# Side-chain changes at the interface of an antibody Fv with PurS

The target was PurS, a subunit of phosphoribosylformylglycinamidine synthase, an enzyme of purine biosynthesis. The site comprised part of a helix, the loop leading into it, and strands from both ends of the chain, on a surface that mixed acidic and nonpolar residues.

Target sequence: MTAFTATVTVRLKRGVLDPEAETTQRSLERLGFDLNDLRSADVFELDLDADSAEDAAERAEEMAERLLANPTIHDYDIEVTDAE

Starting Fv: VH: QVQLQESGPGLVKPSETLSLTCSVSGASGGKSASIWIRQPAGKGLEWIGRFSNKRVKLYNPSLRSRVTMSVDTSKNQFSLKLTSVTAADTAVYYCARDEFDEETKERYEYWGQGTLVTVSS VL: DIQMTQSPATLSASVGDRVSITCRASQSVSDYLAWYQQKPGKAPKLLIYKASNLYSGVPSRFSGSGSGSEFTLTISSLQPDDFAIYYCQQLGSIPFTFGQGTKVEIK

In silico complex, binder last:
């Protein structure tokens, strides 16, 4: 067993409406910031023990697919590192 | 049958970015991973990184700050960029691909022929 | 980084000989170890994965054994096609490090 960190980044798919992001952008524009678009993401840092980096990656992918993301409306990506 | 071929410039100037593309033909639709490895002349092999299932990235930590891997499924290609190169980055660069056949439960591994990249003024 | 140390660095043997190459990891890698063969000017070829599984299409004279931190590649009856450089690679911890290689020469 080795300790790994899996960093899961979850974003809405392109074309999915994001009213919260639109509201945030409008608020920034009212404060005087000039921007063309605003998007946000959730980042989950998972600390887990696994037999290998490949095992850790498989478990993190399953967690993202089953809970951390909704595959219908989200895209996600994962980076796995050995924990320090 | 799966075939891989590396392409990119053979000569790169110091401090610039090394860019390589691996073209994949004959690939299966199952689980797969894209892999980059390099080998300096007359020396051993160094693993650069692995990009699995279009979603999971593993990087060699010693290179992480300089490396970007990407996949373009519409072109059946995957790519490597290595920034701020020095003479120490001169090597033969290989792309490789792992596939898992869910029916037979067998793994297959394919390698490109390798391409020499020289970092020189 | 896990250091993989192969021995011997060079091995001279005759056709028909039984030869063994060892690979030692500086830390345990369980059974996450692969063996590769590389001939001059060619990409490495996978021989053994997960310490002891023979890769599809590899002759049965090749075998792997070991777990944890010590592993052995054995060629039961050396053939002329087998002179090459052999590498081990651990796949338990990032980065997935290779051994320095063992050159097998035919006497």
């Amino acid at each position: 067993m080795t300790a790994f960190t899996a960093t899961v980044t979850v974003r809405l798919k392109r074309g999915v409406l994001d009213p919260e992001a639109e509201t945030t952008q409008r608020s920034l524009e009212r404060l005087g910031f000039d921007l063309n678009d605003l998007r946000s993401a959730d980042v989950f840092e998972l600390d887990l023990d696994a037999d290998s980096a490949e095992d850790a990656a498989e478990r993190a992918e399953e967690m993202a697919e089953r809970l951390l993301a909704n595959p219908t409306i989200h895209d996600y990506d994962i980076e796995v590192t050995d924990a320090e | 049958q799966v075939q891989l071929q590396e392409s990119g410039p053979g000569l790169v100037k110091p401090s610039e970015t090394l860019s390589l593309t691996c073209s994949v033909s004959g690939a299966s639709g199952g689980k797969s991973a894209s892999i980059w490895i390099r080998q300096p002349a007359g020396k051993g092999l160094e693993w650069i990184g692995r990009f699995s299932n279009k979603r999971v990235k593993l990087y060699n930590p010693s290179l992480r700050s300089r490396v970007t891997m990407s996949v373009d499924t519409s072109k059946n290609q995957f790519s490597l960029k290595l920034t701020s190169v020095t003479a120490a980055d001169t090597a033969v660069y290989y792309c490789a691909r792992d596939e898992f056949d869910e029916e037979t439960k067998e793994r297959y591994e394919y390698w490109g022929q390798g391409t020499l990249v020289t970092v020189s003024s | 980084d896990i250091q993989m140390t192969q021995s011997p660095a060079t091995l001279s043997a005759s056709v028909g000989d039984r030869v063994s190459i060892t690979c030692r990891a500086s830390q345990s890698v369980s059974d996450y170890l692969a063996w590769y063969q590389q001939k001059p000017g060619k990409a490495p070829k996978l021989l053994i994965y997960k310490a002891s599984n023979l890769y599809s299409g590899v002759p049965s004279r090749f075998s792997g054994s070991g777990s944890g931190s010590e592993f052995t590649l054995t060629i039961s009856s050396l053939q002329p096609d087998d002179f090459a450089i052999y590498y081990c690679q651990q796949l338990g911890s990032i980065p997935f490090t290779f051994g320095q290689g063992t050159k097998v020469e035919i006497k």

Binding was never measured, and all structures and outcomes described here were computed. Binder residues carry the label VH or VL, and each chain is numbered sequentially rather than by an antibody scheme. Each variant was made from, and compared with, the best design so far, termed the reference.

## VH Arg55Lys

Predicted binding was essentially unchanged by VH Arg55Lys. In CDR-H2, the arginine had rested against PurS Tyr76, hydrogen-bonded to its backbone, and paired main chain to main chain with Ile78. Lysine gave up only the bond to Tyr76, which therefore appeared dispensable. The starting design remained the reference.

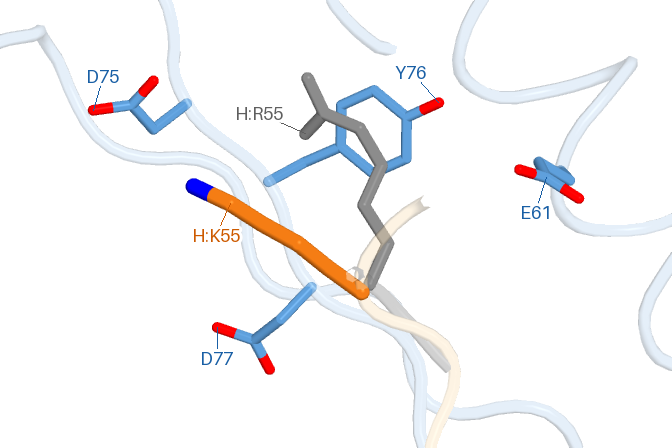
VH Arg55Lys near PurS Glu61, Asp75, Tyr76 and Asp77, with the old side chain in gray, the new in orange and target residues in blue. Each close-up shows one of several predicted models, with close polar atoms joined by dashes; the text follows the consensus of the predictions, so the two can differ.

## VH Lys57Ile/VL Phe96Tyr

The calculation strongly disfavored VH Lys57Ile/VL Phe96Tyr. The lysine's backbone had paired with PurS Ile78 and Val80, while the phenylalanine, in CDR-L3, lay against Ala53. The variant could not be placed reliably on the target, and the effects of the two changes could not be separated.

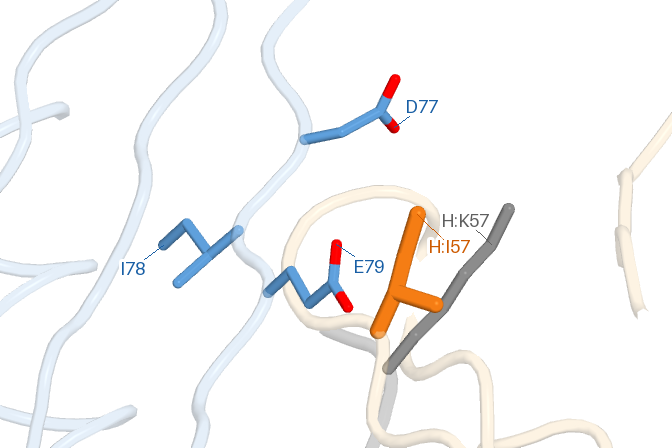
VH Lys57Ile beside PurS Asp77, Ile78 and Glu79.

## VH Arg55Leu/VL Ser93Met

VH Arg55Leu/VL Ser93Met was a poorer predicted binder. Nonpolar side chains replaced both the arginine on PurS Tyr76 and a CDR-L3 serine that only grazed Thr2 and Asp82. With no dependable model of the new complex, the cause remained open.

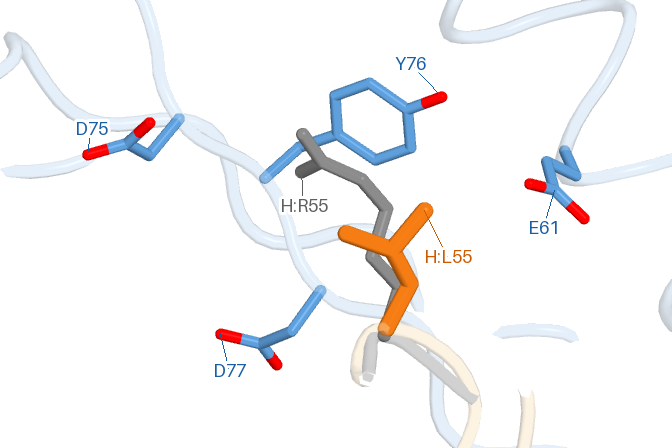
VH Arg55Leu with PurS Glu61, Asp75, Tyr76 and Asp77.

## VH Asn53Asp/Arg55Gly

Predicted binding was reduced by VH Asn53Asp/Arg55Gly. The asparagine had hydrogen-bonded to PurS Glu61, which an aspartate might repel. Glycine removed the side chain that lay on Tyr76 and may have loosened CDR-H2. Either explanation was tentative, since the variant's binding mode was uncertain.

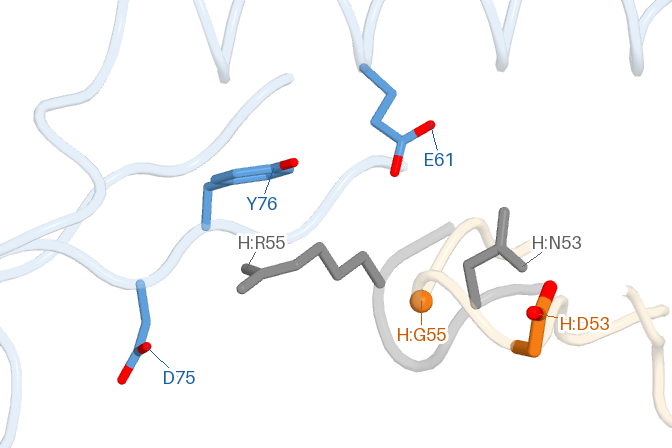
VH Asn53Asp/Arg55Gly near PurS Glu61, Asp75 and Tyr76.

## VH Arg55Thr

VH Arg55Thr left predicted binding about the same and was not retained. Threonine preserved the packing on PurS Tyr76 and the backbone pairing with Ile78, while trading the hydrogen bond to Tyr76 for one to Glu61. A long cationic side chain thus seemed unnecessary here.

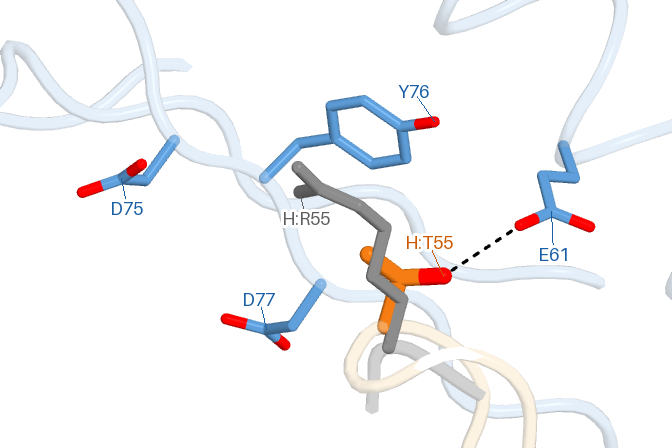
VH Arg55Thr alongside PurS Glu61, Asp75, Tyr76 and Asp77.

## VL Tyr32Asn

The calculation was largely indifferent to VL Tyr32Asn, and the reference stood. This CDR-L1 tyrosine had covered PurS Asp51 and Ser52 and hydrogen-bonded to Asp55. Asparagine instead bonded to the Asp51 backbone, perhaps compensating for the missing ring.

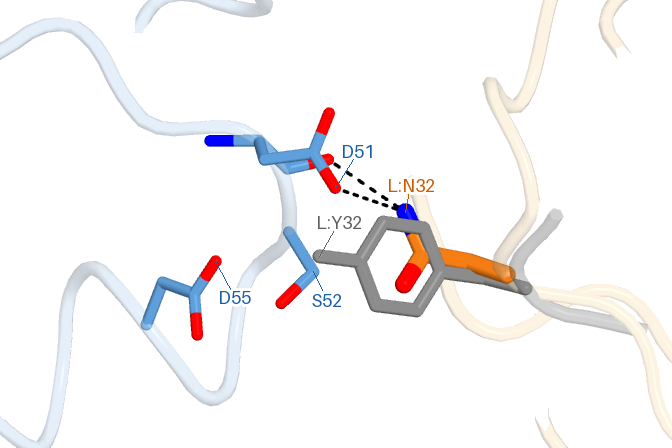
VL Tyr32Asn near PurS Asp51, Ser52 and Asp55.

## VL Ser93Leu

VL Ser93Leu was predicted to boost binding and became the reference. Whereas serine had scarcely reached the target, leucine settled against PurS Thr2, Phe4 and Asp82, probably burying nonpolar surface on these strands. Neighboring VL Gly92 also acquired a main-chain hydrogen bond with PurS Ala53.

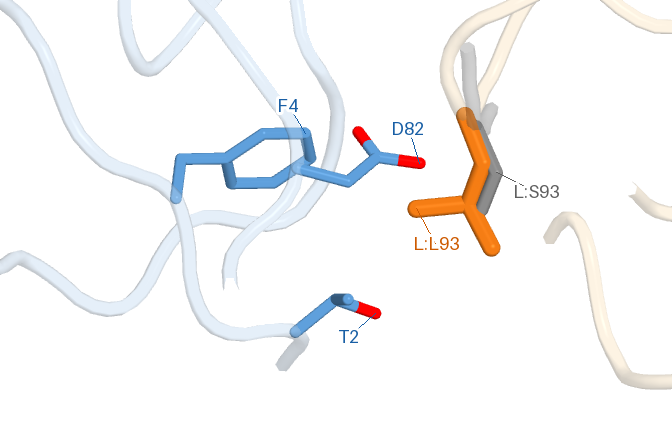
VL Ser93Leu with PurS Thr2, Phe4 and Asp82.

## VL Ile94Tyr/Phe96Tyr

VL Ile94Tyr/Phe96Tyr was a much poorer predicted binder. The isoleucine had contacted PurS Ala53, Val80 and Thr81, with its backbone bonded to Asp82, and the phenylalanine also met Ala53. Larger, more polar side chains may have fitted this patch badly, although no trustworthy complex emerged to show it.

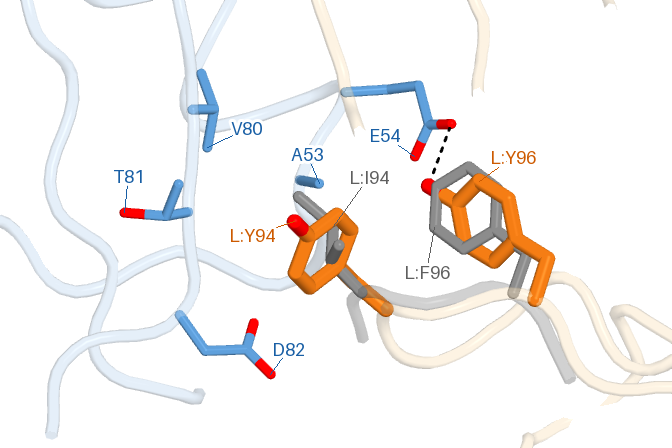
VL Ile94Tyr/Phe96Tyr near PurS Ala53, Glu54, Val80, Thr81 and Asp82.

## VL Phe96Leu

With VL Phe96Leu, predicted binding was effectively unchanged, so phenylalanine was kept. Leucine made no persistent contact with PurS, and VL Leu93 lost its packing on Phe4, but VH Val56 gained contact with Ala57. The aromatic contact with PurS Ala53 was apparently not essential.

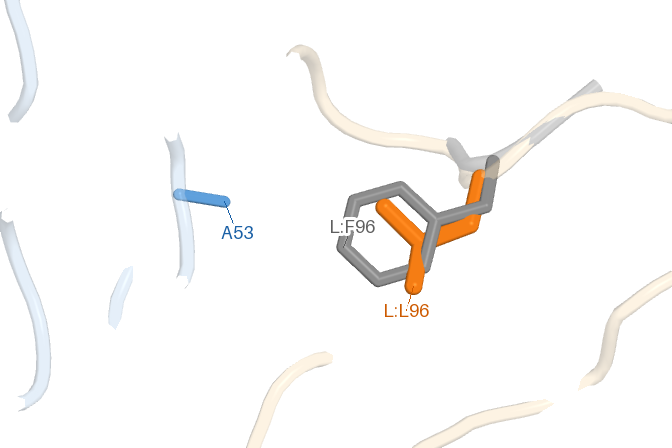
VL Phe96Leu and PurS Ala53.

## VH Asn53Leu/Leu58Gly

VH Asn53Leu/Leu58Gly was predicted to diminish binding sharply. The first change removed the amide that bonded to PurS Glu61, and the second deleted the side chain resting on Val80. Either loss could have mattered, and the variant's position on the target was unresolved.

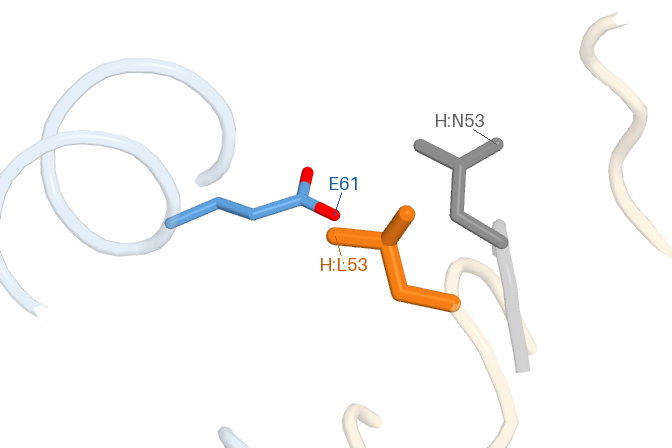
VH Asn53Leu near PurS Glu61, with the variant superimposed on the reference pose.

## VL Leu93Asn

VL Leu93Asn reduced predicted binding. Although close to leucine in size, asparagine only brushed PurS Thr2, Phe4 and Asp82, where leucine had packed. Together with the original serine, this suggested that the patch suited a nonpolar side chain, and leucine stayed.

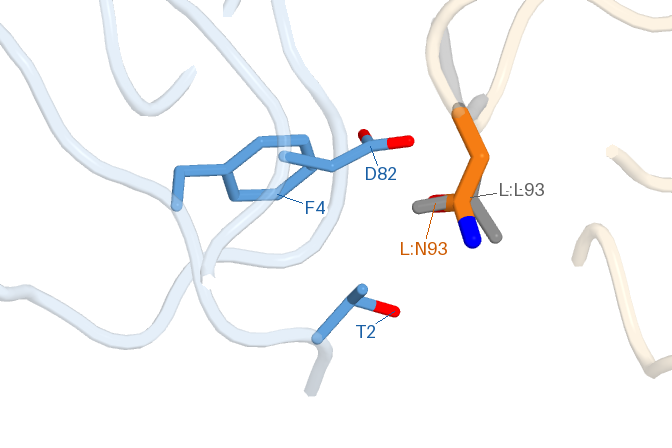
VL Leu93Asn beside PurS Thr2, Phe4 and Asp82.

## VL Gly92Lys

The calculation favored VL Gly92Lys, which joined VL Leu93 in the reference. Lysine maintained the main-chain bond with PurS Ala53 and added a hydrogen bond to the Asp51 backbone, placing positive charge in an acidic region. Elsewhere, VH Arg50 gained a salt bridge to PurS Glu54, and VH Val56 gained packing on Ala57 and Glu61, so part of the benefit may have been indirect.

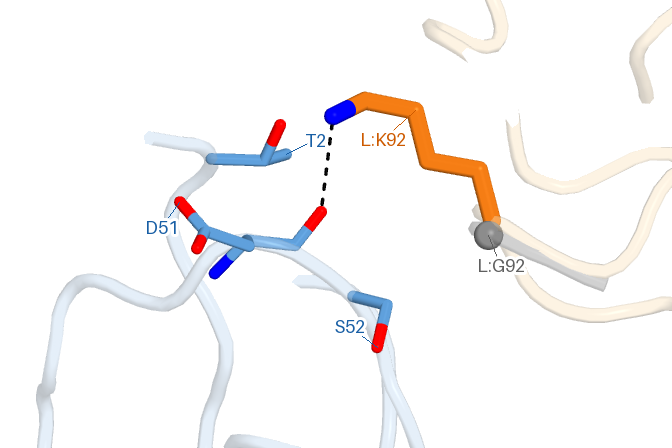
VL Gly92Lys near PurS Thr2, Asp51 and Ser52.

## VL Tyr32Phe

VL Tyr32Phe made little difference to predicted binding and was not adopted. Both rings lay across PurS Asp51 and Ser52. The tyrosine formed no hydrogen bond to the target in this reference, which may explain why its hydroxyl was expendable.

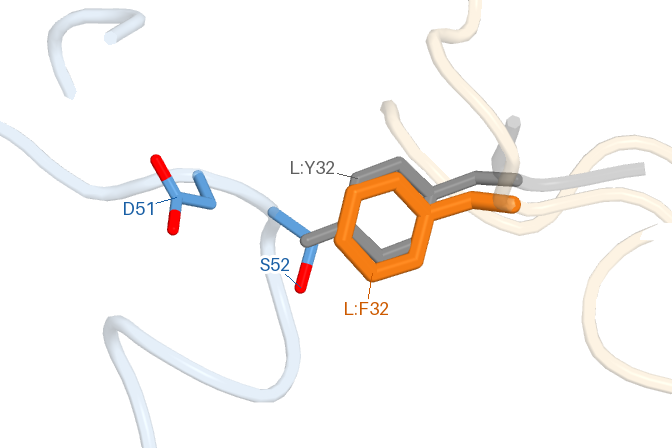
VL Tyr32Phe with PurS Asp51 and Ser52.

## VH Arg50Pro

Predicted binding was greatly reduced by VH Arg50Pro, for which no reliable complex was obtained. This CDR-H2 arginine had packed against PurS Glu54 and formed a salt bridge with it. Proline removed the charge but could also have distorted the backbone, so the loss could not be assigned to the ion pair alone.

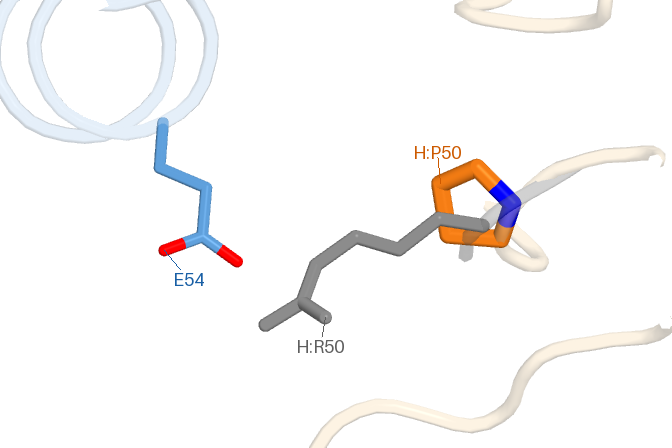
VH Arg50Pro near PurS Glu54, with the variant overlaid on the reference pose.

## VH Asp98Asn/VL Leu93Phe

VH Asp98Asn/VL Leu93Phe was disfavored by the calculation. Neither residue at VH position 98, in CDR-H3, engaged PurS consistently. Phenylalanine retained leucine's packing on Thr2 but not on Phe4 or Asp82. VL Lys92 also lost its bond to PurS Asp51, and VH Val56 its contact with Ala57. A poorly fitting ring was a plausible cause, though the VH change may have contributed.

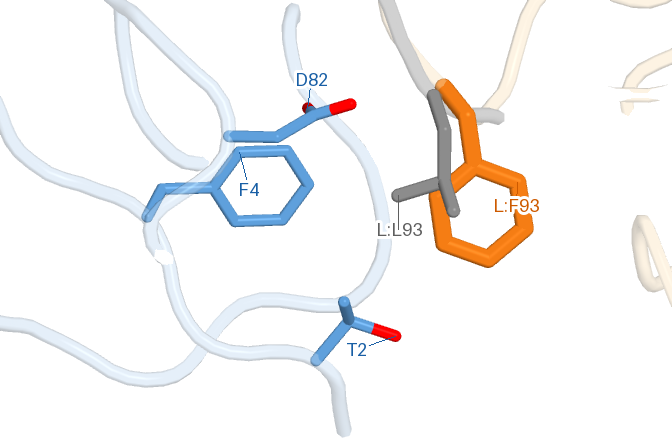
VL Leu93Phe alongside PurS Thr2, Phe4 and Asp82.

## VH Lys57Arg/Leu58Ile

VH Lys57Arg/Leu58Ile was a better predicted binder, and both changes were carried forward. Arginine conserved the backbone pairing with PurS Ile78 and Val80 and added a salt bridge to Asp77, while isoleucine contacted Val80 as leucine had. Guanidinium groups pair well with carboxylates, which offered one explanation, but neither change was tested alone.

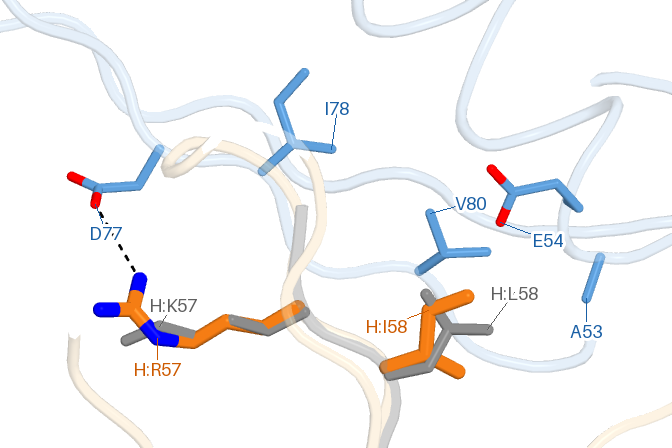
VH Lys57Arg/Leu58Ile with PurS Ala53, Glu54, Asp77, Ile78 and Val80.

## VL Tyr32His

Predicted binding held roughly steady with VL Tyr32His, and tyrosine was retained. In this reference, tyrosine hydrogen-bonded to PurS Asp51 as well as covering Asp51 and Ser52. Histidine, also a polar ring, reproduced these interactions.

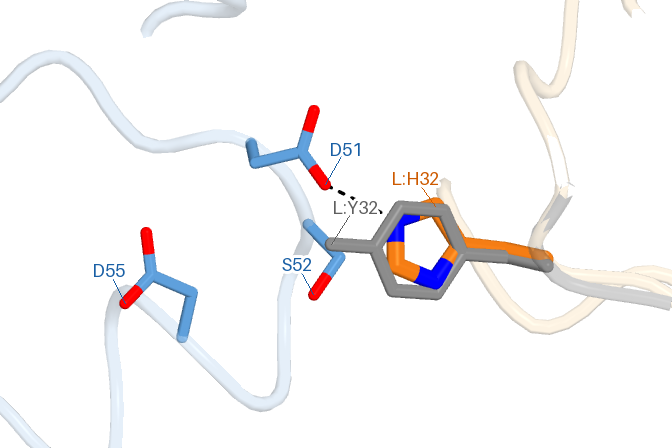
VL Tyr32His near PurS Asp51, Ser52 and Asp55.

## VH Val56Ser

VH Val56Ser improved predicted binding and entered the reference. Valine had lain against PurS Ala57, Glu61 and Ile78; serine relinquished Ala57 but added a hydrogen bond to Glu61. VH Ser52 now also bonded to that glutamate, VH Lys54 packed against it, and VH Lys31 gained a salt bridge to PurS Glu58. In exchange, VH Asn53 lost its bond to Glu61, and VH Arg55 lost a salt bridge to PurS Asp75 and its bond to the Tyr76 backbone. A small hydroxyl-bearing residue probably suited the nearby carboxylate better than valine did.

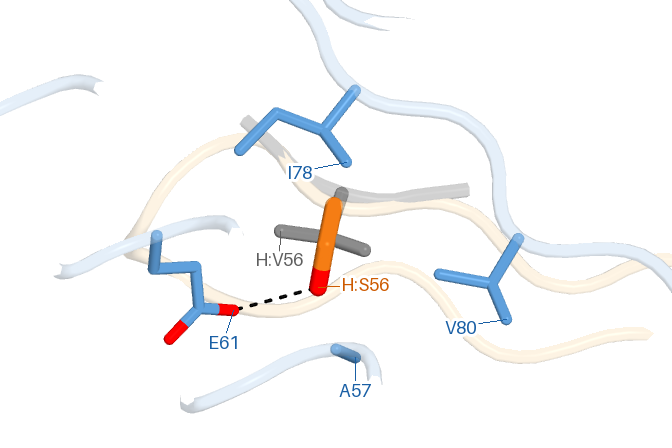
VH Val56Ser beside PurS Ala57, Glu61, Ile78 and Val80.

## The final design and the preferences of the site

The best design combined VH Val56Ser/Lys57Arg/Leu58Ile with VL Gly92Lys/Ser93Leu. It was a far better predicted binder than the starting Fv, and its interface was modelled with confidence.

Final Fv: VH: QVQLQESGPGLVKPSETLSLTCSVSGASGGKSASIWIRQPAGKGLEWIGRFSNKRSRIYNPSLRSRVTMSVDTSKNQFSLKLTSVTAADTAVYYCARDEFDEETKERYEYWGQGTLVTVSS VL: DIQMTQSPATLSASVGDRVSITCRASQSVSDYLAWYQQKPGKAPKLLIYKASNLYSGVPSRFSGSGSGSEFTLTISSLQPDDFAIYYCQQLKLIPFTFGQGTKVEIK

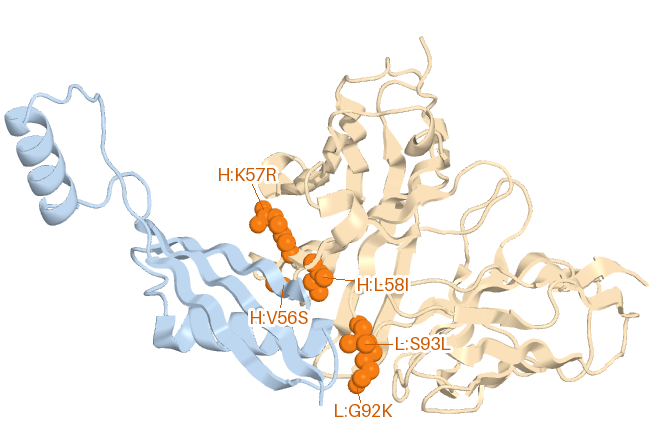
The final complex, with PurS in pale blue, the Fv in pale orange and side chains that differ from the start as orange spheres.

CDR-H2 and CDR-L3 carried most of the modelled interface, with the backbones of VH residues 55 and 57 paired along the PurS strand at Ile78 and Val80. Around this pairing, the predictions favored cationic or hydrogen-bonding partners for the target's acidic residues: VH Arg50 for Glu54, VH Ser56 for Glu61, VL Lys92 for the Asp51 backbone, and VH Arg57, tested only with VH Ile58, for Asp77. VH Lys31 at PurS Glu58, and VH Tyr59 and Arg64 at Glu79, also took part but were never varied.

At the nonpolar patches, the predictions favored designs with medium-sized aliphatic residues, most clearly VL Leu93 against PurS Thr2 and Phe4. VL Ile94 covered Ala53 and Val80, and VH Ile58 finally rested on Ala53. There was more latitude at VH 55 (arginine, lysine or threonine), VL 32 (tyrosine, asparagine, phenylalanine or histidine) and VL 96 (phenylalanine or leucine).

The calculations argued against proline at VH 50 and asparagine at VL 93. Evidence from paired changes alone also suggested caution with new aromatic residues in CDR-L3, glycine or extra nonpolar residues in CDR-H2, and an acidic side chain facing PurS Glu61.